# Nanobody variants against a DUF6916 protein

The site on this DUF6916 domain-containing protein from Gammaproteobacteria posed a problem of mixed chemistry. Its strands displayed hydrophobic side chains alongside glutamates and arginines, so a binder had to cover nonpolar surface while accommodating charges of both signs. The effect of every change below was judged from a computed assessment of a predicted structure, and nothing was measured.

Target sequence: MEKYNFETLSTLLGQTLRTRVDDTEVEVEILDVARTATHGDKWDAFALYLKHQNDDVMFNQGIYEFSHPELGTAQLFVSPNSHEELEIIFSRRIQPQSEQ

Starting nanobody (VHH): DVQLVESGGGLVQAGGSLRLSCAASGFDIDEYMMYWGRQAPGKGREWVSGINPYTGRIAYASSVKGRFTISRDNAKNTLYLQMNNLKPEDTALYYCARVRIEDNEVDEYWGQGTQVTVSS

The two are predicted to dock like this:
Amino acid sequence: MEKYNFETLSTLLGQTLRTRVDDTEVEVEILDVARTATHGDKWDAFALYLKHQNDDVMFNQGIYEFSHPELGTAQLFVSPNSHEELEIIFSRRIQPQSEQ
Amino acid sequence: DVQLVESGGGLVQAGGSLRLSCAASGFDIDEYMMYWGRQAPGKGREWVSGINPYTGRIAYASSVKGRFTISRDNAKNTLYLQMNNLKPEDTALYYCARVRIEDNEVDEYWGQGTQVTVSS
């Protein structure tokens, strides 16, 4: 399913995602997408970095719902790096496939 | 069995310091995102600090940045929180947690916490 993947997100740097913190809608910029140390033959893994500049909003660690016109809606676990920067870890098992 | 056991809490005067420990068993802390959170009386849980082994990042909530330092000792499988220049507002139950994301699922486990009380 997930359109929230490394290749697609990498094409959208500088665009924004929409989310909600309490009753406030927040736009967050797609800052960077980078492979993590877990990435390899068994795991498709990367980090998504987001930035916002709303001083009245404080993200906590937890699940937030994000949306984008091209990616659709997803519930993602957010880890704050600072007041402005957010980190979202993706790790998806690579299935042994019938590619014979 | 997974366990997280926090210790090092207590009563301290404002301006003082404490060092919290979170002893982990049943998993290796260098394989998980590790966090400190706190819950003050009558308030929701607040994220305090985290360390992410997948990216190497360490982060702090703005309310504690410059005063608190997260660290870990992989040989002892223990996470630490050094708390300096404590304020009455830091009074809370402090807990550690581990988190891992696999196949869009959140694998999260919380310790029971250790009480920190800062008197003015």

Numbering runs sequentially along each chain and follows no antibody scheme. In the starting model, the binder's CDR2 met target Y49, E85 and E87, while its CDR3 lay across target F77 and reached the strand bearing target S91, R92 and R93. Binder Y35 and W47 rested against target Q61. Each step was made from the parent, meaning the best design up to that point.

## Step 1: Y54E and D103F

Combining Y54E in CDR2 with D103F in CDR3 was predicted to weaken binding greatly, and the parent was kept. Binder Y54 had leaned on target T36 and formed a backbone hydrogen bond with target A37. Binder D103 had hydrogen-bonded to the main chain of target S91 and R93. The variant could not be placed reliably, and the cost of adding a charge at one site could not be separated from that of removing one at the other.

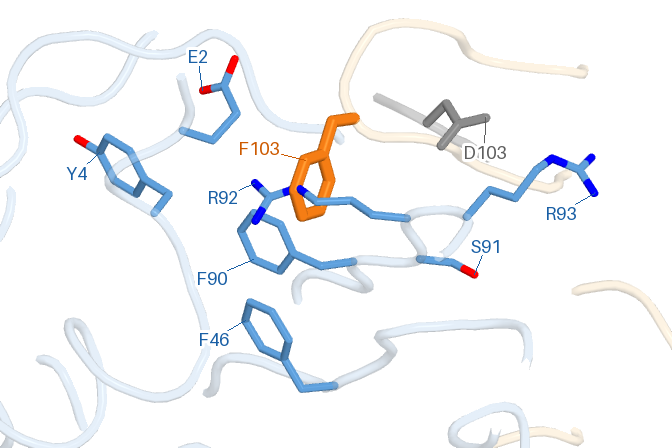
D103F overlaid on the parent's pose near target S91, R92 and R93, with the old side chain gray, the new one orange and target residues blue. The close-ups each come from a single predicted structure, whose polar contacts are dashed; the text follows the consensus of the predictions, so the two can differ.

## Step 2: Y54L and T55Y

With Y54L and T55Y in CDR2, the design ranked far lower and was dropped. Binder T55 had sat against target E87 and hydrogen-bonded to it. Tyrosine carries its hydroxyl much farther out and may not have fitted, while leucine may have replaced the ring beside target T36 poorly. No trustworthy pose emerged to test either idea.

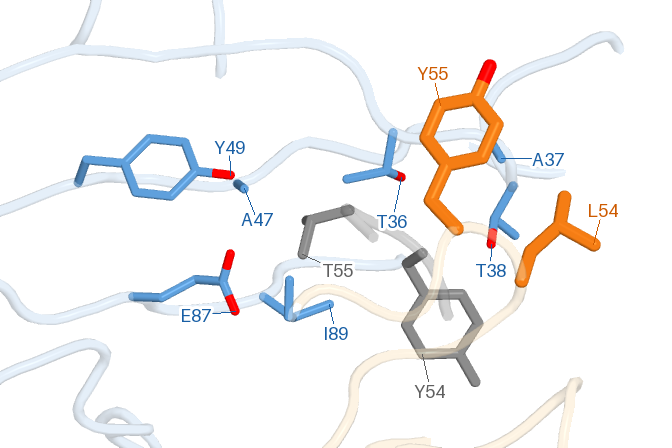
Y54L and T55Y overlaid on the parent's pose, with target T36, Y49, E87 and I89.

## Step 3: E102V and D103Y

The CDR3 pair E102V and D103Y was expected to reduce affinity sharply, so neither was retained. In the parent, binder E102 lay against target W43, and binder D103 held the strand at target S91 and R93. Removing adjacent acids near the target's arginines plausibly cost electrostatic attraction, although the variant's placement was too uncertain to show it.

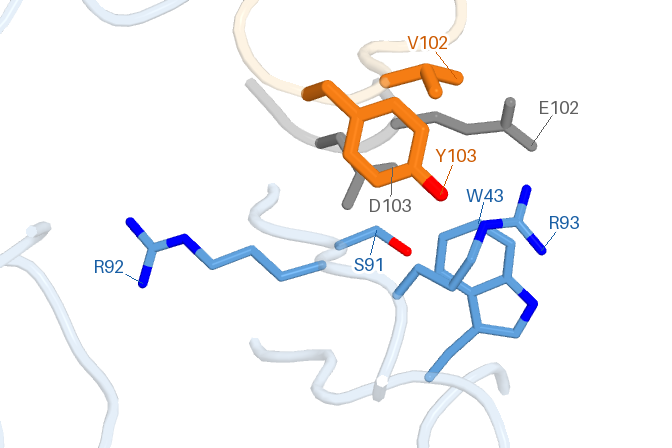
E102V and D103Y superimposed on the parent's pose beside target W43, S91, R92 and R93.

## Step 4: E108P

The E108P variant was predicted to bind far worse, leaving the parent in place. Binder E108, late in CDR3, had only grazed target Q61 and F77, so lost contacts hardly explained why the complex could no longer be modelled with confidence. Proline restricts the backbone and lacks an amide hydrogen, and it may have distorted the loop.

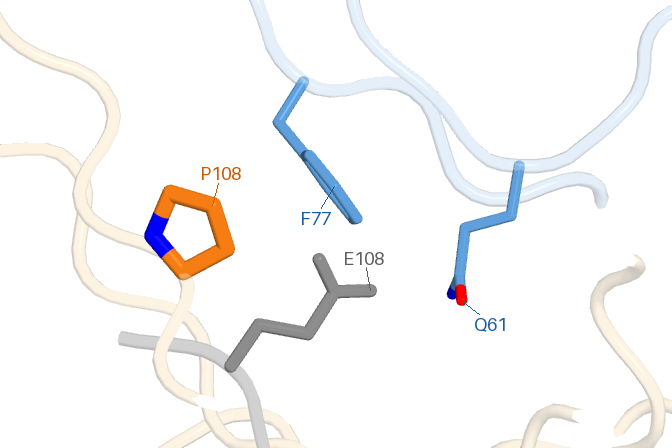
E108P with target Q61 and F77.

## Step 5: N52T and I101N

Together, N52T in CDR2 and I101N in CDR3 left predicted binding about the same and were not adopted. Binder position 52 exchanged a hydrogen bond to target E87 for contact with target I89. Binder N101 kept isoleucine's contact with target F77, reached target L76 and F90, and hydrogen-bonded to the target backbone at F77, I89 and S91.

The pose also shifted. Binder E31 gained a salt bridge to target K42, but binder R45 and W47 lost their backbone hydrogen bonds to target N60. The gains and losses may have cancelled.

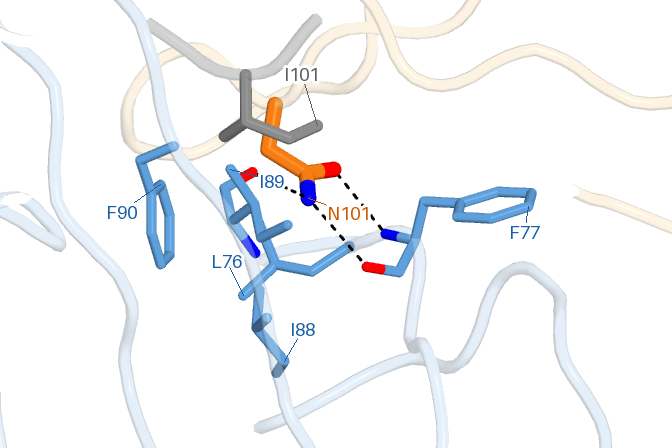
I101N among target L76, F77, I89 and F90, with the parent overlaid on the new pose.

## Step 6: E108Q

E108Q was predicted to strengthen binding, and this variant became the parent. Like the glutamate before it, binder Q108 only brushed target Q61 and F77, so its contacts did not explain the gain. One possibility is that the position suited a side chain that kept glutamate's shape and polarity without its charge.

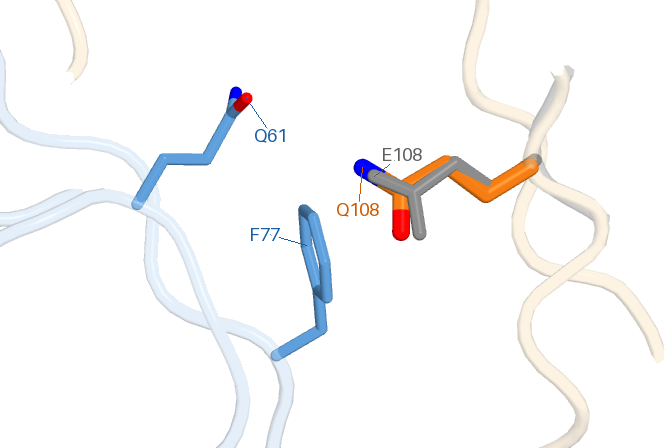
E108Q beside target Q61 and F77.

## Step 7: I101V

The I101V variant ranked about level with the parent, which was retained. Valine is one carbon smaller than isoleucine but is likewise branched and nonpolar, and it still rested on target F77. The extra carbon apparently contributed little.

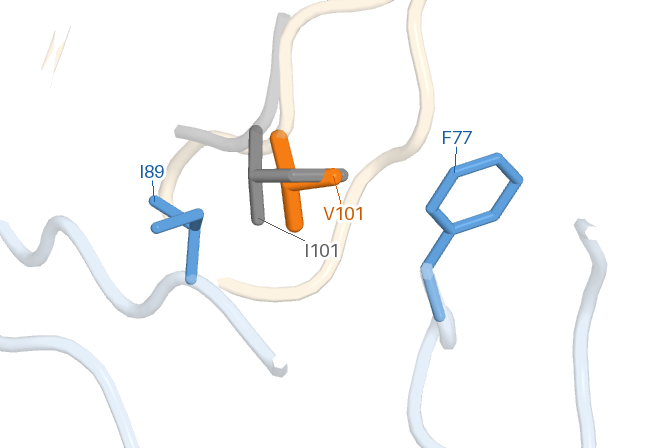
I101V with target F77 and I89.

## Step 8: D103S

On its own, D103S was expected to reduce affinity severely and was discarded. In the current parent, binder D103 lay against target R93 and formed a salt bridge with it, in addition to bonding to the target backbone. The serine variant had no dependable pose. Since serine could in principle keep the backbone pairing with target S91, the result suggested that the carboxylate itself mattered.

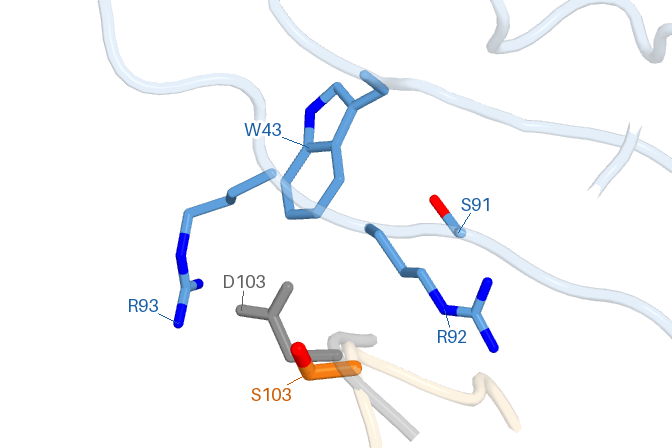
D103S overlaid on the parent's pose near target W43, S91, R92 and R93.

## Step 9: Y54R and E102D

A design carrying Y54R and E102D was predicted to bind much more weakly, and the parent stood. Binder Y54 had touched target T36, and binder E102 had touched target W43. Arginine replaced a ring with a flexible cation, while aspartate kept the charge but shortened the reach. Either could have been responsible, and the new contacts could not be assigned.

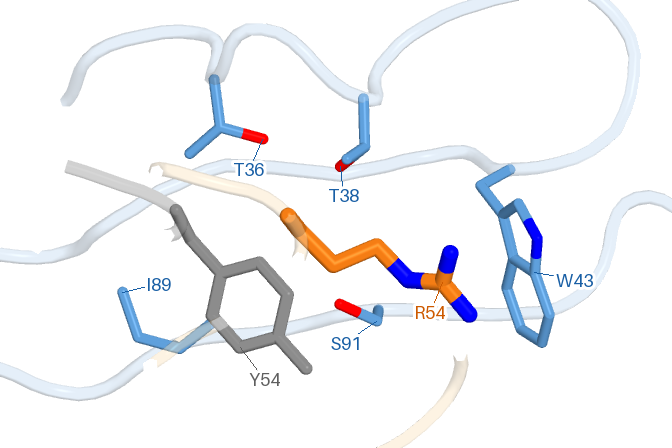
Y54R with target T36, T38, W43 and I89.

## Step 10: R57S and I101S

Introducing R57S in CDR2 and I101S in CDR3 made the design rank far lower, and both were abandoned. Binder R57 had lain along target Y49 and formed salt bridges with target E85 and E87, while binder I101 had covered target F77. Serine was probably too short to stand in for arginine and too polar to mimic isoleucine, but no reliable complex was obtained.

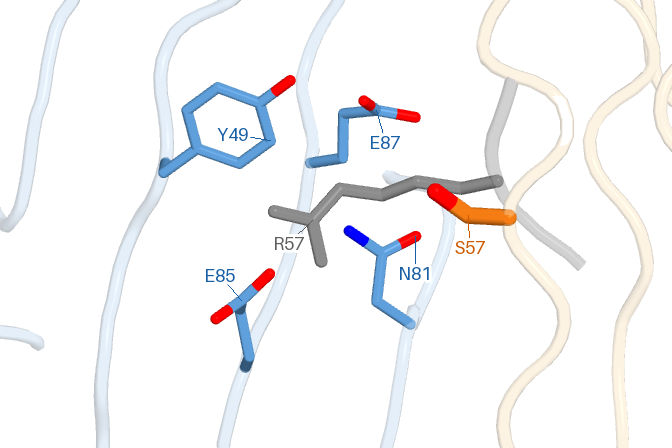
R57S with target Y49, N81, E85 and E87.

## Step 11: N52R and T55S

N52R with T55S was predicted to bind far worse and was not carried forward. Binder R52 formed a salt bridge with target E87 and hydrogen bonds to target N81 and the backbone of target P80. However, binder S55 had no lasting contact where threonine had held target E87. Binder R57 also left target Y49, and binder N104 lost its hydrogen bond to target R92. The new arginine contacts seemingly could not offset the wider disruption.

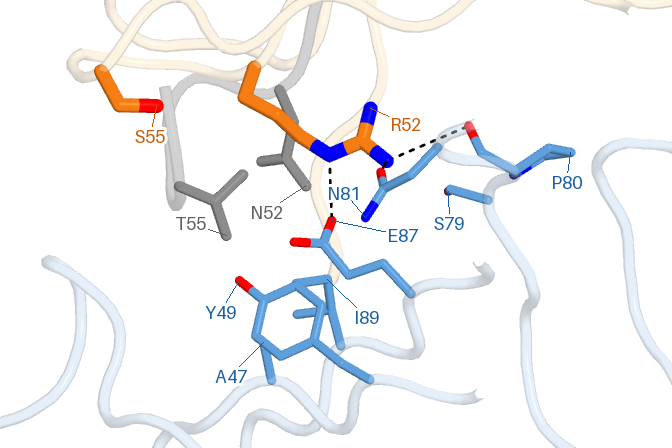
N52R and T55S among target Y49, P80, N81 and E87.

## Step 12: D103Q

D103Q was predicted to weaken binding, so aspartate stayed. Binder Q103 preserved the backbone pairing with target S91 and settled against target R92, but it lost aspartate's interactions with target R93, including the salt bridge. As with serine, a neutral polar group appeared to be an inadequate substitute for the acid.

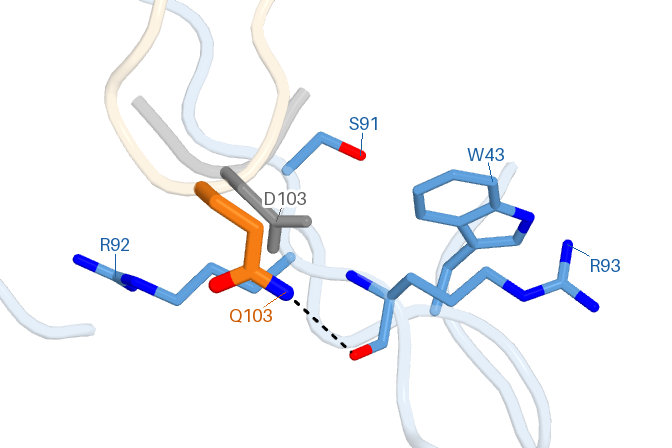
D103Q beside target W43, S91, R92 and R93.

## Step 13: I101V and N104D

With I101V and N104D in CDR3, the design was predicted to bind much more tightly and became the parent. Binder D104 kept asparagine's contact with target M1 and turned its hydrogen bond with target R92 into a salt bridge. Binder V101 remained on target F77, and binder V106 regained a contact with target I63 seen in the starting model. Because I101V alone had made no clear difference, the added charge of N104D probably drove the gain, though it was modelled only alongside valine.

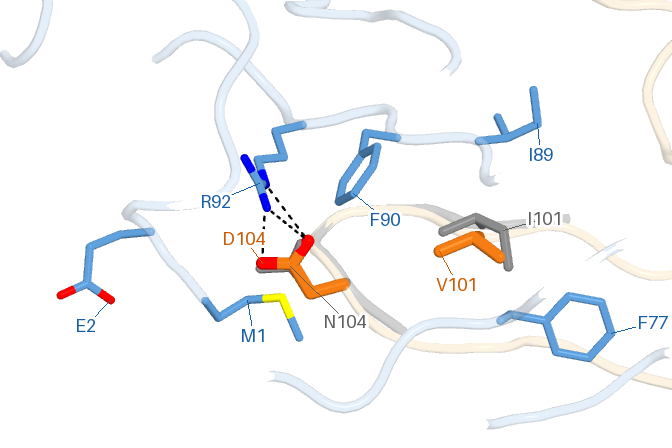
N104D and I101V with target M1, F77, I89 and R92.

## Step 14: R57L and E102A

R57L and E102A were together expected to reduce affinity greatly, and the parent was unchanged. Binder L57 found no stable partner, forfeiting arginine's contacts with target Y49, E85 and E87. Binder A102 merely skimmed target W43 and S91, whereas glutamate had pressed against that tryptophan and paired with target R93. Binder Y54 also slipped off target T36. Salt bridges vanished from both loops, so neither change could be singled out.

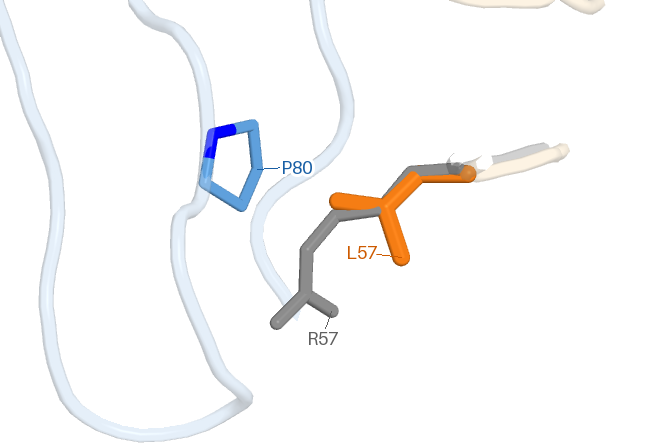
R57L near target P80, with the parent overlaid on the new pose.

## Step 15: T55H and D104W

The variant with T55H and D104W ranked far lower and was set aside. Both changes put rings in place of compact polar groups, namely the hydroxyl bonded to target E87 and the carboxylate paired with target R92. Crowding and lost charge pairing were plausible causes, but the binder's position was too uncertain to tell.

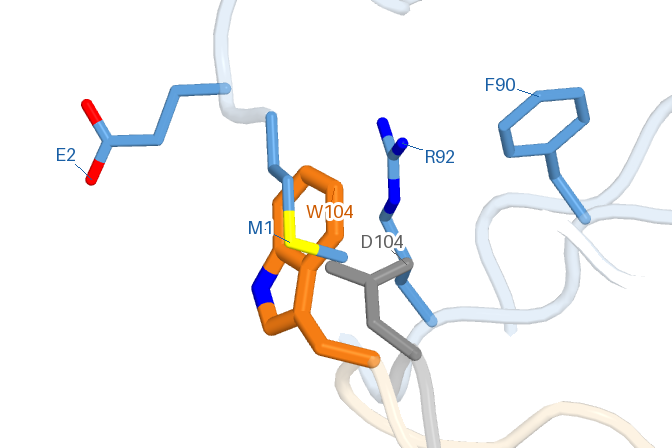
D104W with target M1, E2, F90 and R92.

## Step 16: Q108I

Q108I was predicted to bind more weakly, and glutamine was kept. Binder I108 made fuller contact with target F77, which glutamine had only grazed, but binder Y54 lost its hold on target T36 and I89. Closer nonpolar contact in CDR3 may have come at the expense of how CDR2 was seated.

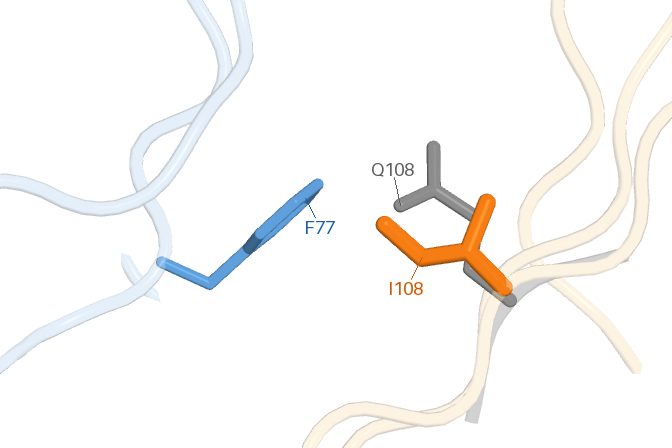
Q108I beside target F77.

## The design with I101V, N104D and E108Q

The best design overall came from step 13. It carried I101V, N104D and E108Q and was predicted to bind far better than the starting nanobody.

Final sequence: DVQLVESGGGLVQAGGSLRLSCAASGFDIDEYMMYWGRQAPGKGREWVSGINPYTGRIAYASSVKGRFTISRDNAKNTLYLQMNNLKPEDTALYYCARVRVEDDEVDQYWGQGTQVTVSS

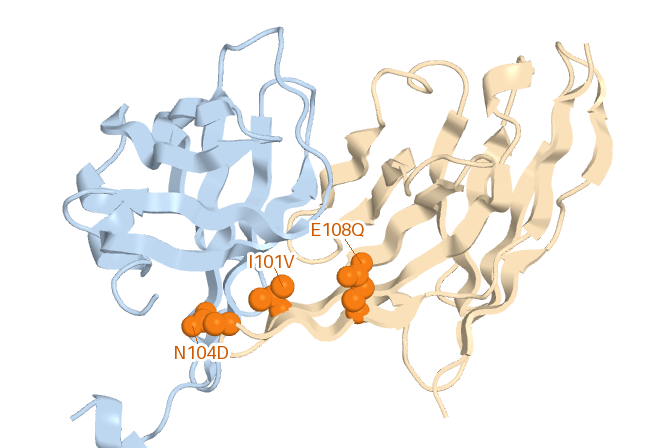
The whole final complex, with the target pale blue, the binder pale orange and the side chains changed by I101V, N104D and E108Q as orange spheres.

## What the predictions favored

The predictions favored an acidic CDR3 facing the target's arginines, with binder E102 and D103 paired to target R93 and binder D104 to target R92. The case for aspartate was most direct at binder position 103, where serine and glutamine each ranked lower as single changes.

Target F77 was covered by the small, branched side chains of binder V99, V101 and V106, with isoleucine serving about equally at 101. Binder Y35 and W47 supplied aromatic surface against target Q61. At binder position 108, glutamine ranked above glutamate, isoleucine and especially proline.

In CDR2, the favored arrangement kept binder Y54 against target T36 and I89, compact hydrogen-bond donors at binder N52 and T55 facing target E87, and the long cation of binder R57 spanning target E85 and E87. These positions were changed only in pairs, so their individual importance remained less certain. Overall, the predictions argued against removing charged partners, putting bulky rings at the compact polar positions, and gaining one local contact at the cost of others.